Engineer: The target is the transcription antitermination protein NusB from Sulfurihydrogenibium: MKKKKNKSLKFLRKRLLKAARDLSMRVLFAYDFRKEDLFNVLEEFLNTKKFPSEIKEYVLKVINFYNENSQEVDDIIKSHLKNWRFERIGYIERAVLRLGVSELLIIHSKEESKELKDKEIRILFLDLLDLVECYTNSKLSVKFVNGILGKINKELEQNENSIHIGLTQ

The starting design is a 70-residue minibinder: MSFKEKLEKRLEKMLFEKIIEISEKSTGIKVPPKPNIDGLLLSFNASDWEEVEKFSEELEKIYDEEMAKQ

Here is the predicted structure of the unmutated complex.
């Protein structure tokens, strides 16, 4: 029946979340040059090992979100590059941007307080920028990704505030 | 820095050290300095996950005990 192991894993859960983000980034990275269906790529990665359910559930959630919303996510990224060089972004940077925008859209859609959303977004940014630095070893790549995700998050906050004050979406 | 923050940092460091220890025992390969912790976790087999989950439960007990002394 249930279930309630999440509290006893406080310190490990933080690392599980980041590990799930790392795995999600790897899936999106492989997607870029395999030229096959994202669901098939995802299944291949999830079948390589028996990951803890917390990791698998998170990866399924964010990758399925991207798969269902890929055009919207990519268009948001493209609109913040100042020109149409989306195909020239490094593969790690693009994977992290796709993951980051997907997670930002999920967080902003929640019925949670602004304080909780801001906390989740801060942790998200810390995790994603650490992944960029880890996999690229490039402070320029970290700065690039941080700048784009930051601008996108500010726009998403403004749209959410407009809804709250009665403006049309 | 608050007592809570110092305790959390100490316990997180203990978790990182344990993850490295488990990885070295499981693979026989020495982990280099400043490792990618999530990369190590993603390489864990079922036994490694069991070990780190058990250790994490021990850290939770320590946290609760130390916070109760406040």
């Amino acid at each position: 029946m249930k279930k309630k192991k999440n509290k006893s894993l406080k310190f490990l859960r933080k690392r599980l979340l980041k590990a799930a983000r790392d795995l999600s980034m790897r899936v999106l990275f492989a997607y870029d040059f395999r030229k096959e269906d994202l669901f098939n790529v995802l299944e291949e990665f999830l079948n390589t090992k028996k990951f803890p359910s917390e990791i698998k559930e998170y990866v399924l959630k964010v990758i399925n979100f991207y798969n269902e919303n890929s055009q919207e996510v990519d268009d948001i990224i493209k609109s913040h590059l100042k020109n149409w060089r989306f195909e020239r972004i490094g593969y790690i940077e693009r994977a992290v941007l796709r993951l980051g925008v997907s997670e930002l859209l999920i967080i902003h859609s929640k019925e949670e307080s602004k304080e909780l959303k801001d906390k989740e977004i801060r942790i998200l940014f810390l995790d994603l920028l650490d992944l960029v630095e880890c996999y690229t070893n490039s402070k320029l790549s970290v700065k690039f990704v941080n700048g784009i995700l930051g601008k996108i998050n500010k726009e998403l906050e403004q749209n959410e505030n407009s809804i709250h004050i009665g403006l049309t979406q | 820095m608050s007592f809570k923050e110092k305790l959390e940092k100490r316990l997180e460091k203990m978790l990182f050290e344990k993850i490295i220890e488990i990885s070295e025992k499981s693979t026989g390969i020495k982990v280099p300095p400043k490792p990618n912790i999530d990369g190590l976790l993603l390489s864990f087999n079922a036994s490694d996950w069991e070990e780190v989950e058990k250790f994490s439960e021990e850290l939770e007990k320590i946290y609760d005990e130390e916070m109760a002394k406040q």

Analyst: All structures and changes in binding described here are computed predictions, not measurements.

Engineer: Where does the E12N variant stand relative to the starting design, our reference?

Analyst: Level with it in predicted binding. Glu12, in the binder's first helix, forms a salt bridge with target Lys14, whereas the shorter, neutral asparagine only grazes target Phe11. That salt bridge seems dispensable. A tie leaves the reference unchanged.

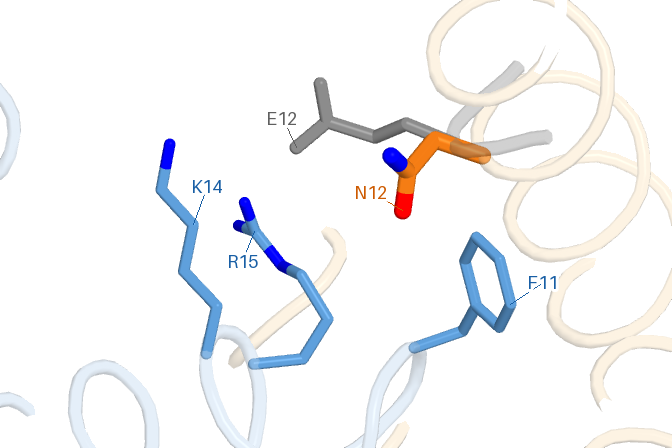
E12N with target Phe11, Lys14 and Arg15, showing the old side chain in gray, the new one in orange and target residues in blue. Only one of the repeated predictions is pictured each time, with dashes for its possible hydrogen bonds; the text counts only contacts that most of the models share.

Engineer: State whether E12Q is favourable or unfavourable for binding.

Analyst: Unfavourable, by prediction. Glutamine loses the salt bridge to target Lys14 and finds no lasting contact in its place. Asparagine loses the same bridge without penalty, so the contacts don't explain the difference.

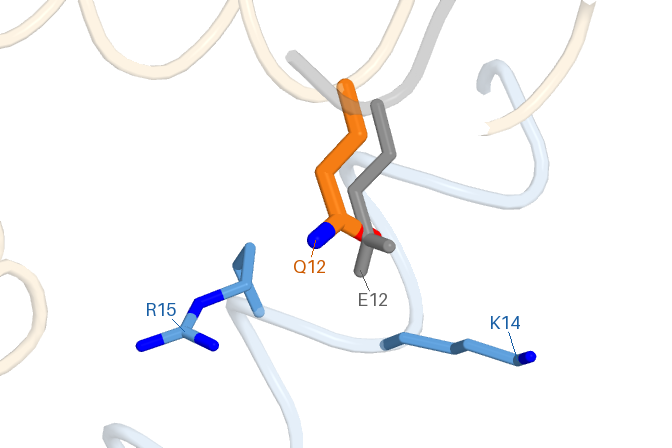
E12Q beside target Lys14 and Arg15.

Engineer: Is the D38W variant expected to keep, gain or lose binding?

Analyst: Likely to lose a great deal. Asp38, in the binder's second helix, forms salt bridges with target Arg15 and Lys18, but also lies near the target's negatively charged Asp22 and Asp130. Tryptophan gives up the bridges, hydrogen-bonds to Asp22 and spreads onto target Asp130 and Leu131. Its large ring may be too bulky this close to the target's helix.

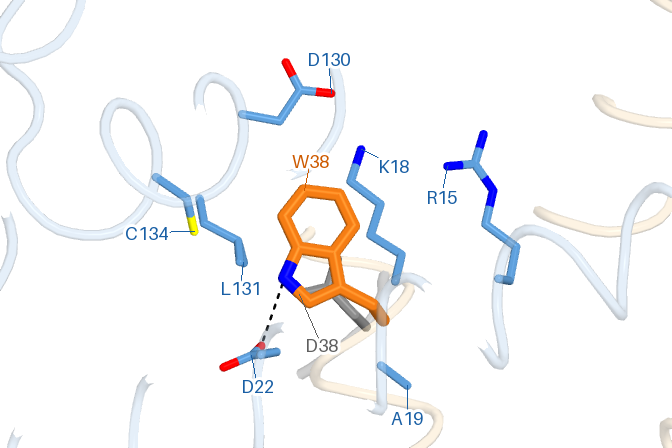
D38W among target Arg15, Lys18, Ala19, Asp22, Asp130 and Leu131.

Engineer: Briefly: D38S and binding?

Analyst: Predicted to improve it. Serine also gives up the salt bridges, but still rests against target Lys18, Ala19 and Asp22, and hydrogen-bonds to Asp22. Binder Asn36 gains a hydrogen bond to that same aspartate, while binder Glu12 loses its bridge to target Lys14. A small hydrogen-bond donor probably suits this spot better than an acid facing other acids. The D38S variant becomes the reference.

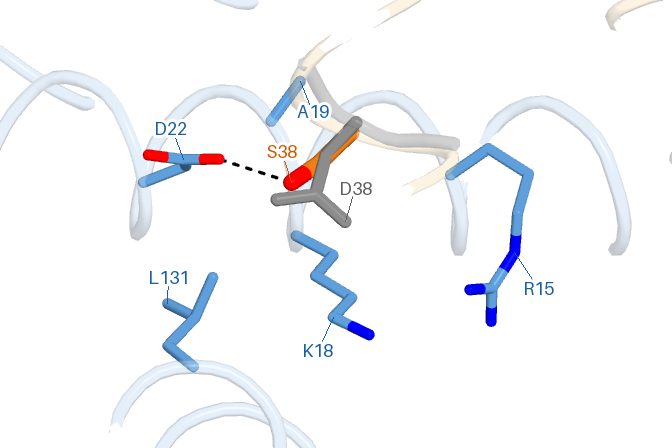
D38S with target Arg15, Lys18, Ala19, Asp22 and Leu131.

Engineer: Would W49A help or hurt the interaction with the target?

Analyst: Hurt, and badly, in the prediction. Trp49, in the binder's third helix, covers a hydrophobic patch formed by target Leu16, Pro52 and Ile55. Alanine appears too short to reach it. The hydrogen bonds from binder Asn36 to target Asp22 and from the backbone of binder Ser43 to target Lys49 also disappear.

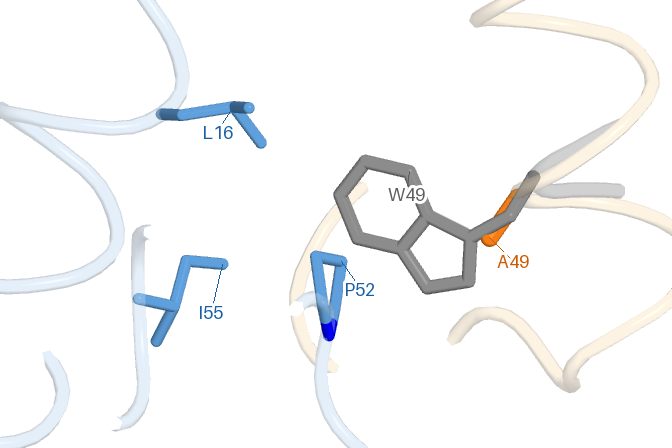
W49A facing target Leu16, Pro52 and Ile55.

Engineer: Does S38I sacrifice binding strength?

Analyst: Yes, much of the predicted strength is sacrificed. Isoleucine touches serine's neighbours and also target Arg15, but its side chain cannot hydrogen-bond to target Asp22. Binder Asn36 lets go of target Asp22 and Cys134, and binder Leu41 leaves Arg15, suggesting that the branched, nonpolar group disturbs the surrounding fit.

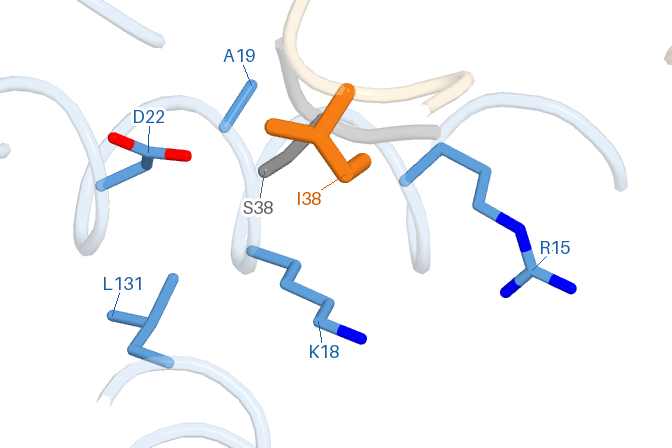
S38I amid target Arg15, Lys18, Ala19 and Asp22.

Engineer: Where does S38Y stand relative to the reference?

Analyst: Far behind in modelled binding. Tyrosine lies against target Arg15, Lys18, Ala19 and Asp22 without serine's hydrogen bond. The binder's third helix gains contacts with target Ser8 and Leu12, but these do not compensate. Bulk at position 38 again looks like the problem.

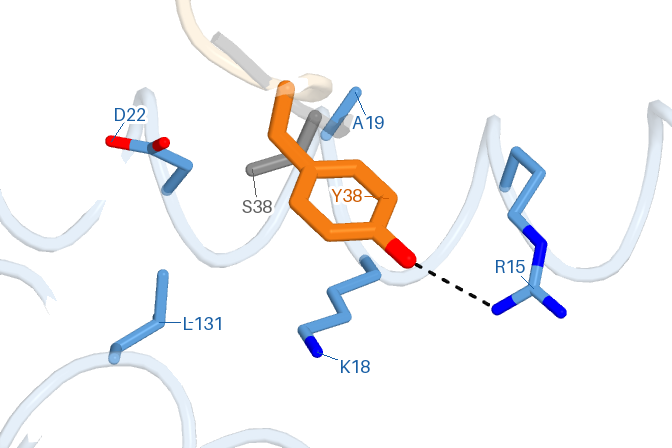
S38Y next to target Arg15, Lys18, Ala19 and Asp22.

Engineer: Is N36Y favourable or unfavourable for binding?

Analyst: Predicted to be unfavourable. Asn36, in a binder loop, hydrogen-bonds to target Asp22 and touches target Cys134. Tyrosine keeps both interactions and also reaches target Leu131 and Tyr135. The contacts give no clear reason for the decline, but they show that touching more of the target need not be better.

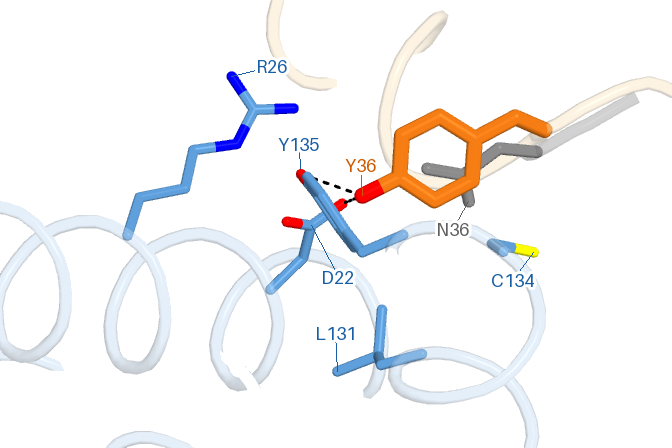
N36Y with target Asp22, Arg26, Leu131, Cys134 and Tyr135.

Engineer: Should the L41W variant keep, gain or lose binding?

Analyst: It is expected to lose heavily. Leu41, in the binder's second helix, leans on target Arg15. Tryptophan extends that contact to target Leu12, Leu16 and Ala19, while the binder's contacts with target Lys10 rearrange. One possible reading is that making room for the ring strains the fit between the helices.

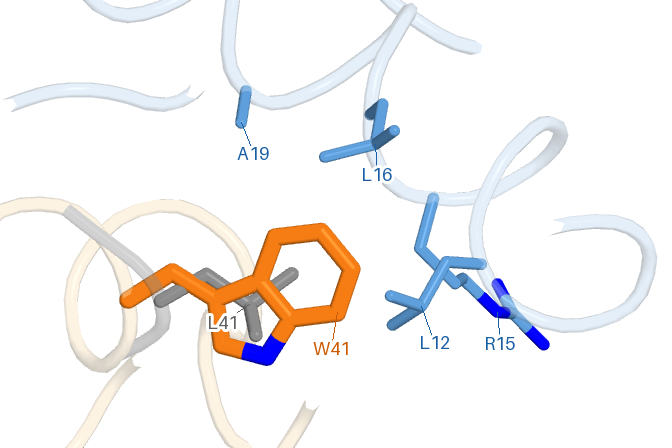
L41W against target Leu12, Arg15, Leu16 and Ala19.

Engineer: Briefly: S38Q and binding?

Analyst: Impairs it, as computed. Glutamine keeps a hydrogen bond to target Asp22 and reaches target Leu131, but binder Asn36 loses its own bond to Asp22. Together with the other mutations at position 38, this suggests that hydrogen bonding is not enough and that small size matters too.

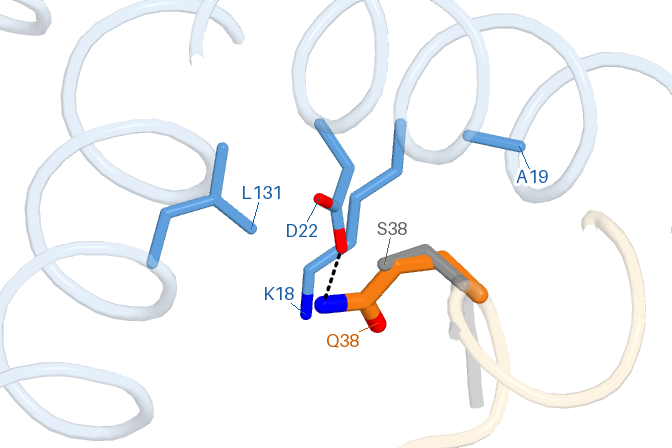
S38Q near target Lys18, Ala19, Asp22 and Leu131.

Engineer: Would W49M help or hurt the interaction?

Analyst: Neither, really, according to the prediction. Methionine holds on to target Pro52 but not Leu16 or Ile55. Binder Leu42 picks up Ile55, and backbone hydrogen bonding to target Lys49 shifts from binder Ser43 to Leu42 and Phe44. Unlike alanine, a long hydrophobic side chain may cover enough of the patch for its neighbours to compensate. The reference keeps Trp49.

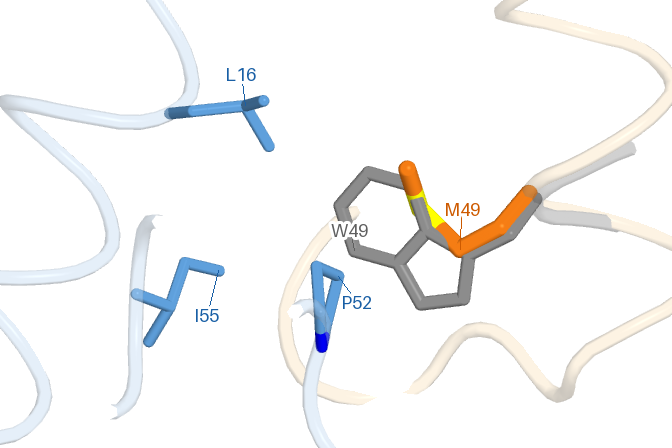
W49M opposite target Leu16, Pro52 and Ile55.

Engineer: Does F16D sacrifice binding strength?

Analyst: No, predicted strength improves. Phe16, in the binder's first helix, rests against target Arg15, and aspartate turns that contact into a salt bridge. Binder Glu12 also switches its salt bridge from Arg15 to target Lys14, and binder Val52 meets target Leu12. Better charge pairing along this basic helix is the likely reason. The reference now carries both D38S and F16D.

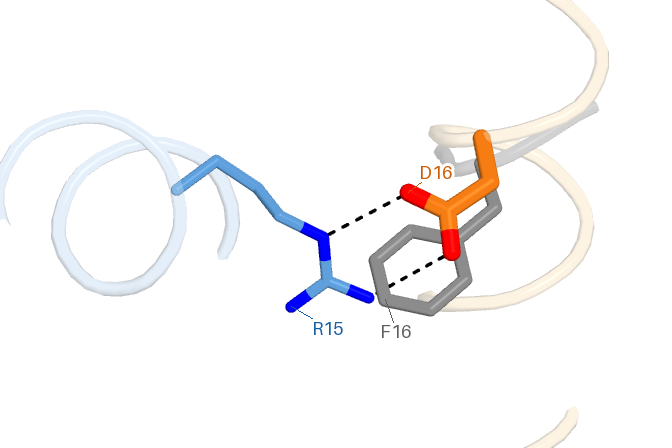
F16D alongside target Arg15.

Engineer: Where does the L15K variant stand against that reference?

Analyst: Far behind it in predicted binding. Leu15, in the binder's first helix, makes hydrophobic contact with target Phe11. With lysine, the binder cannot be placed reliably on the target, so its new contacts are unknown. A positive charge is plausibly unwelcome at a nonpolar contact on a target helix already rich in lysine and arginine.

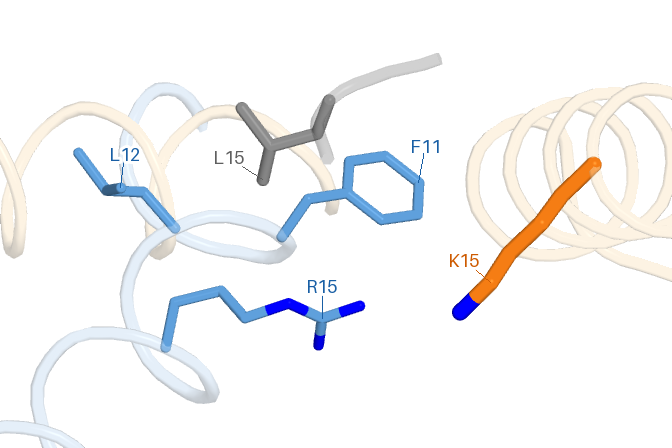
L15K, with the variant laid onto the earlier design's pose, beside target Phe11, Leu12 and Arg15.

Engineer: State whether E53F is favourable or unfavourable for binding.

Analyst: Neither; it looks neutral in the prediction. Glu53, in the binder's third helix, only brushes target Leu12. Phenylalanine settles against both Leu12 and target Pro52, yet the added hydrophobic contact brings no evident benefit. Glu53 stays.

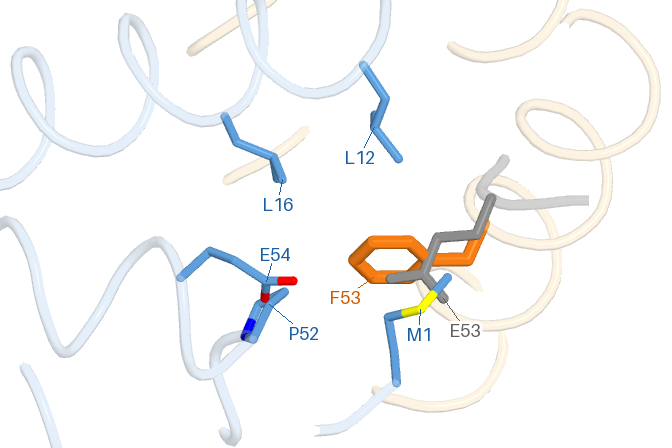
E53F with target Leu12, Leu16, Pro52 and Glu54.

Engineer: On the current reference, is E12N expected to keep, gain or lose binding?

Analyst: Likely to keep it. Here binder Glu12 touches target Phe11 and pairs with target Lys14. Asparagine instead hydrogen-bonds to target Arg15, which binder Leu15 now also touches, while binder Tyr63 loses its hydrogen bond to target Lys10. The exchanges seem to balance, and the mutation is not carried forward.

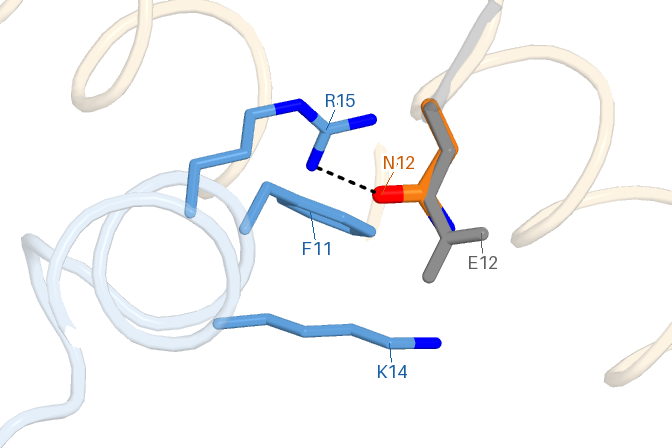
E12N near target Phe11, Lys14 and Arg15.

Engineer: Briefly: E60H and binding?

Analyst: No predicted effect. Glu60, in the binder's third helix, lies against target Lys7, Ser8, Lys10 and Phe11 and hydrogen-bonds to the backbone of Lys10 and Phe11. Histidine bonds to the backbone of Lys7 and Ser8 instead, and binder Tyr63 loses its bond to Lys10. Either arrangement appears to serve, so the reference stands.

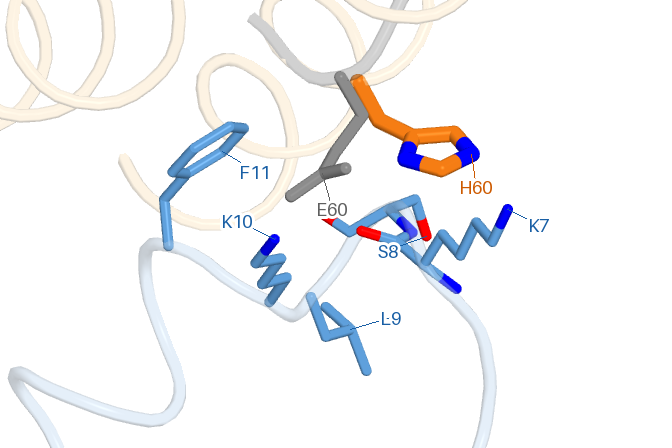
E60H along target Lys7, Ser8, Leu9, Lys10 and Phe11.

Engineer: Would Y63F help or hurt the interaction?

Analyst: Neither, as modelled. Tyr63, in the binder's third helix, sets its ring against target Phe11 and hydrogen-bonds to target Lys10. Phenylalanine lacks the hydroxyl and keeps only the ring contact, which suggests the hydrogen bond adds little. Tyr63 remains.

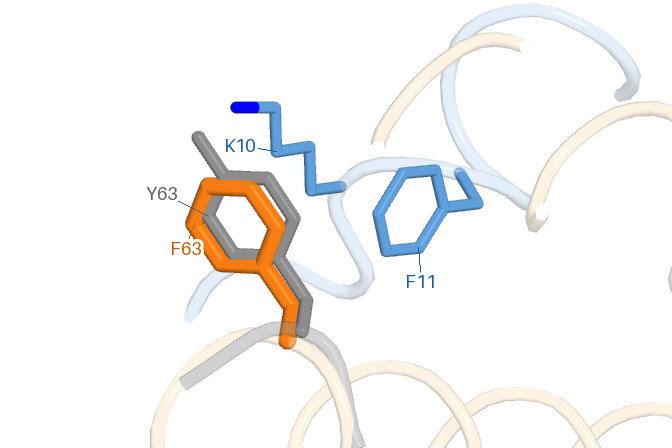
Y63F beside target Lys10 and Phe11.

Engineer: Does E8W sacrifice binding strength?

Analyst: No, strength is expected to be preserved. Glu8, in the binder's first helix, forms a salt bridge with target Lys10 and touches target Phe11. Tryptophan lies against both, and binder Glu12 gains a salt bridge to target Arg15. These contacts may offset the lost charge pair. The reference keeps Glu8.

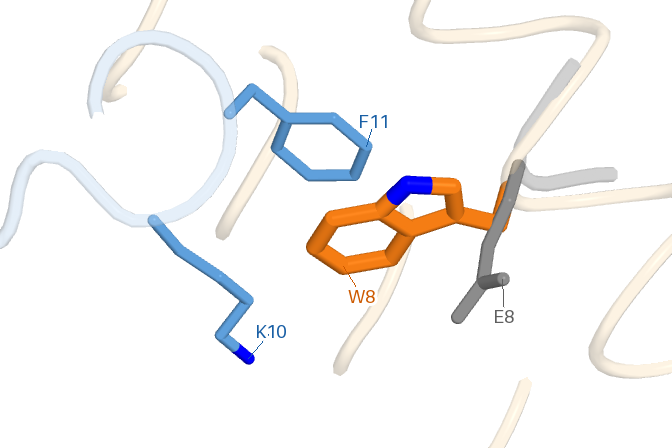
E8W facing target Lys10 and Phe11.

Engineer: Where does the E60V variant stand relative to the reference?

Analyst: Level with it in computed binding. Valine still touches target Ser8 and Phe11, but cannot make glutamate's hydrogen bonds to the target backbone. Those bonds therefore seem nonessential, and the reference is unchanged.

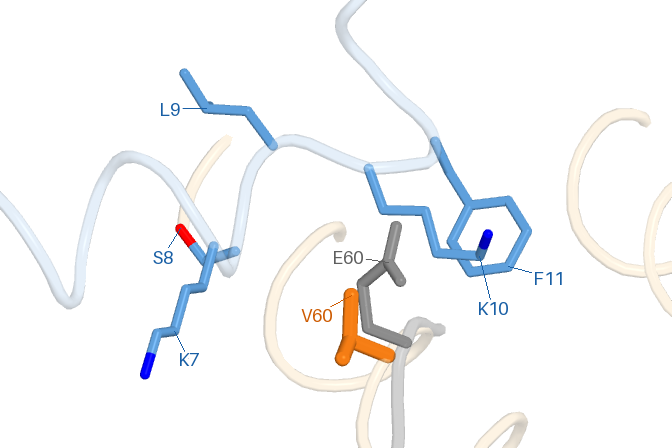
E60V with target Lys7, Ser8, Leu9, Lys10 and Phe11.

Engineer: Which design is best overall?

Analyst: The one carrying F16D and D38S, which is predicted to bind far better than the start and has a confidently modelled interface: MSFKEKLEKRLEKMLDEKIIEISEKSTGIKVPPKPNISGLLLSFNASDWEEVEKFSEELEKIYDEEMAKQ

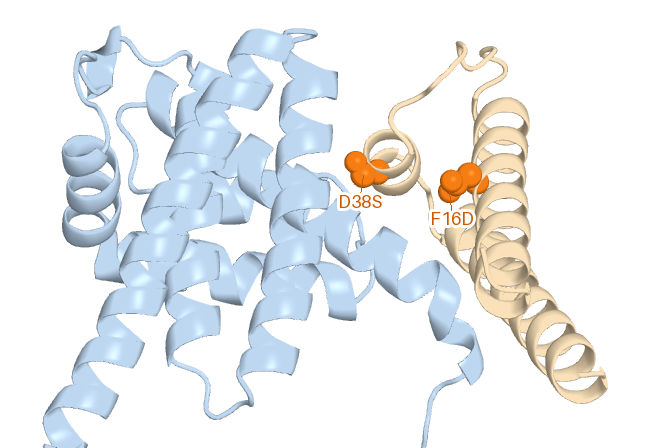
The whole final complex, with the target in pale blue, the binder in pale orange and the side chains changed by F16D and D38S as orange spheres.

Engineer: What does this target want from a binder?

Analyst: The predictions favour hydrophobic contacts flanked by well-matched polar ones. Binder Leu15 meets target Phe11, and binder Leu41 rests on target Arg15. Binder position 49 needs a sizeable nonpolar side chain, tryptophan or methionine, for the patch around target Pro52. Aspartate at binder position 16 suits target Arg15, while a small, neutral serine at 38 and asparagine at 36 suit target Asp22. Binder positions 8, 53, 60 and 63 tolerate the replacements tried, and position 12 accepts asparagine but not glutamine.

The predictions argue against lysine at binder position 15, alanine at 49, an acid at 38, and added bulk at 36, 38 or 41, even when the larger side chain touches more of the target.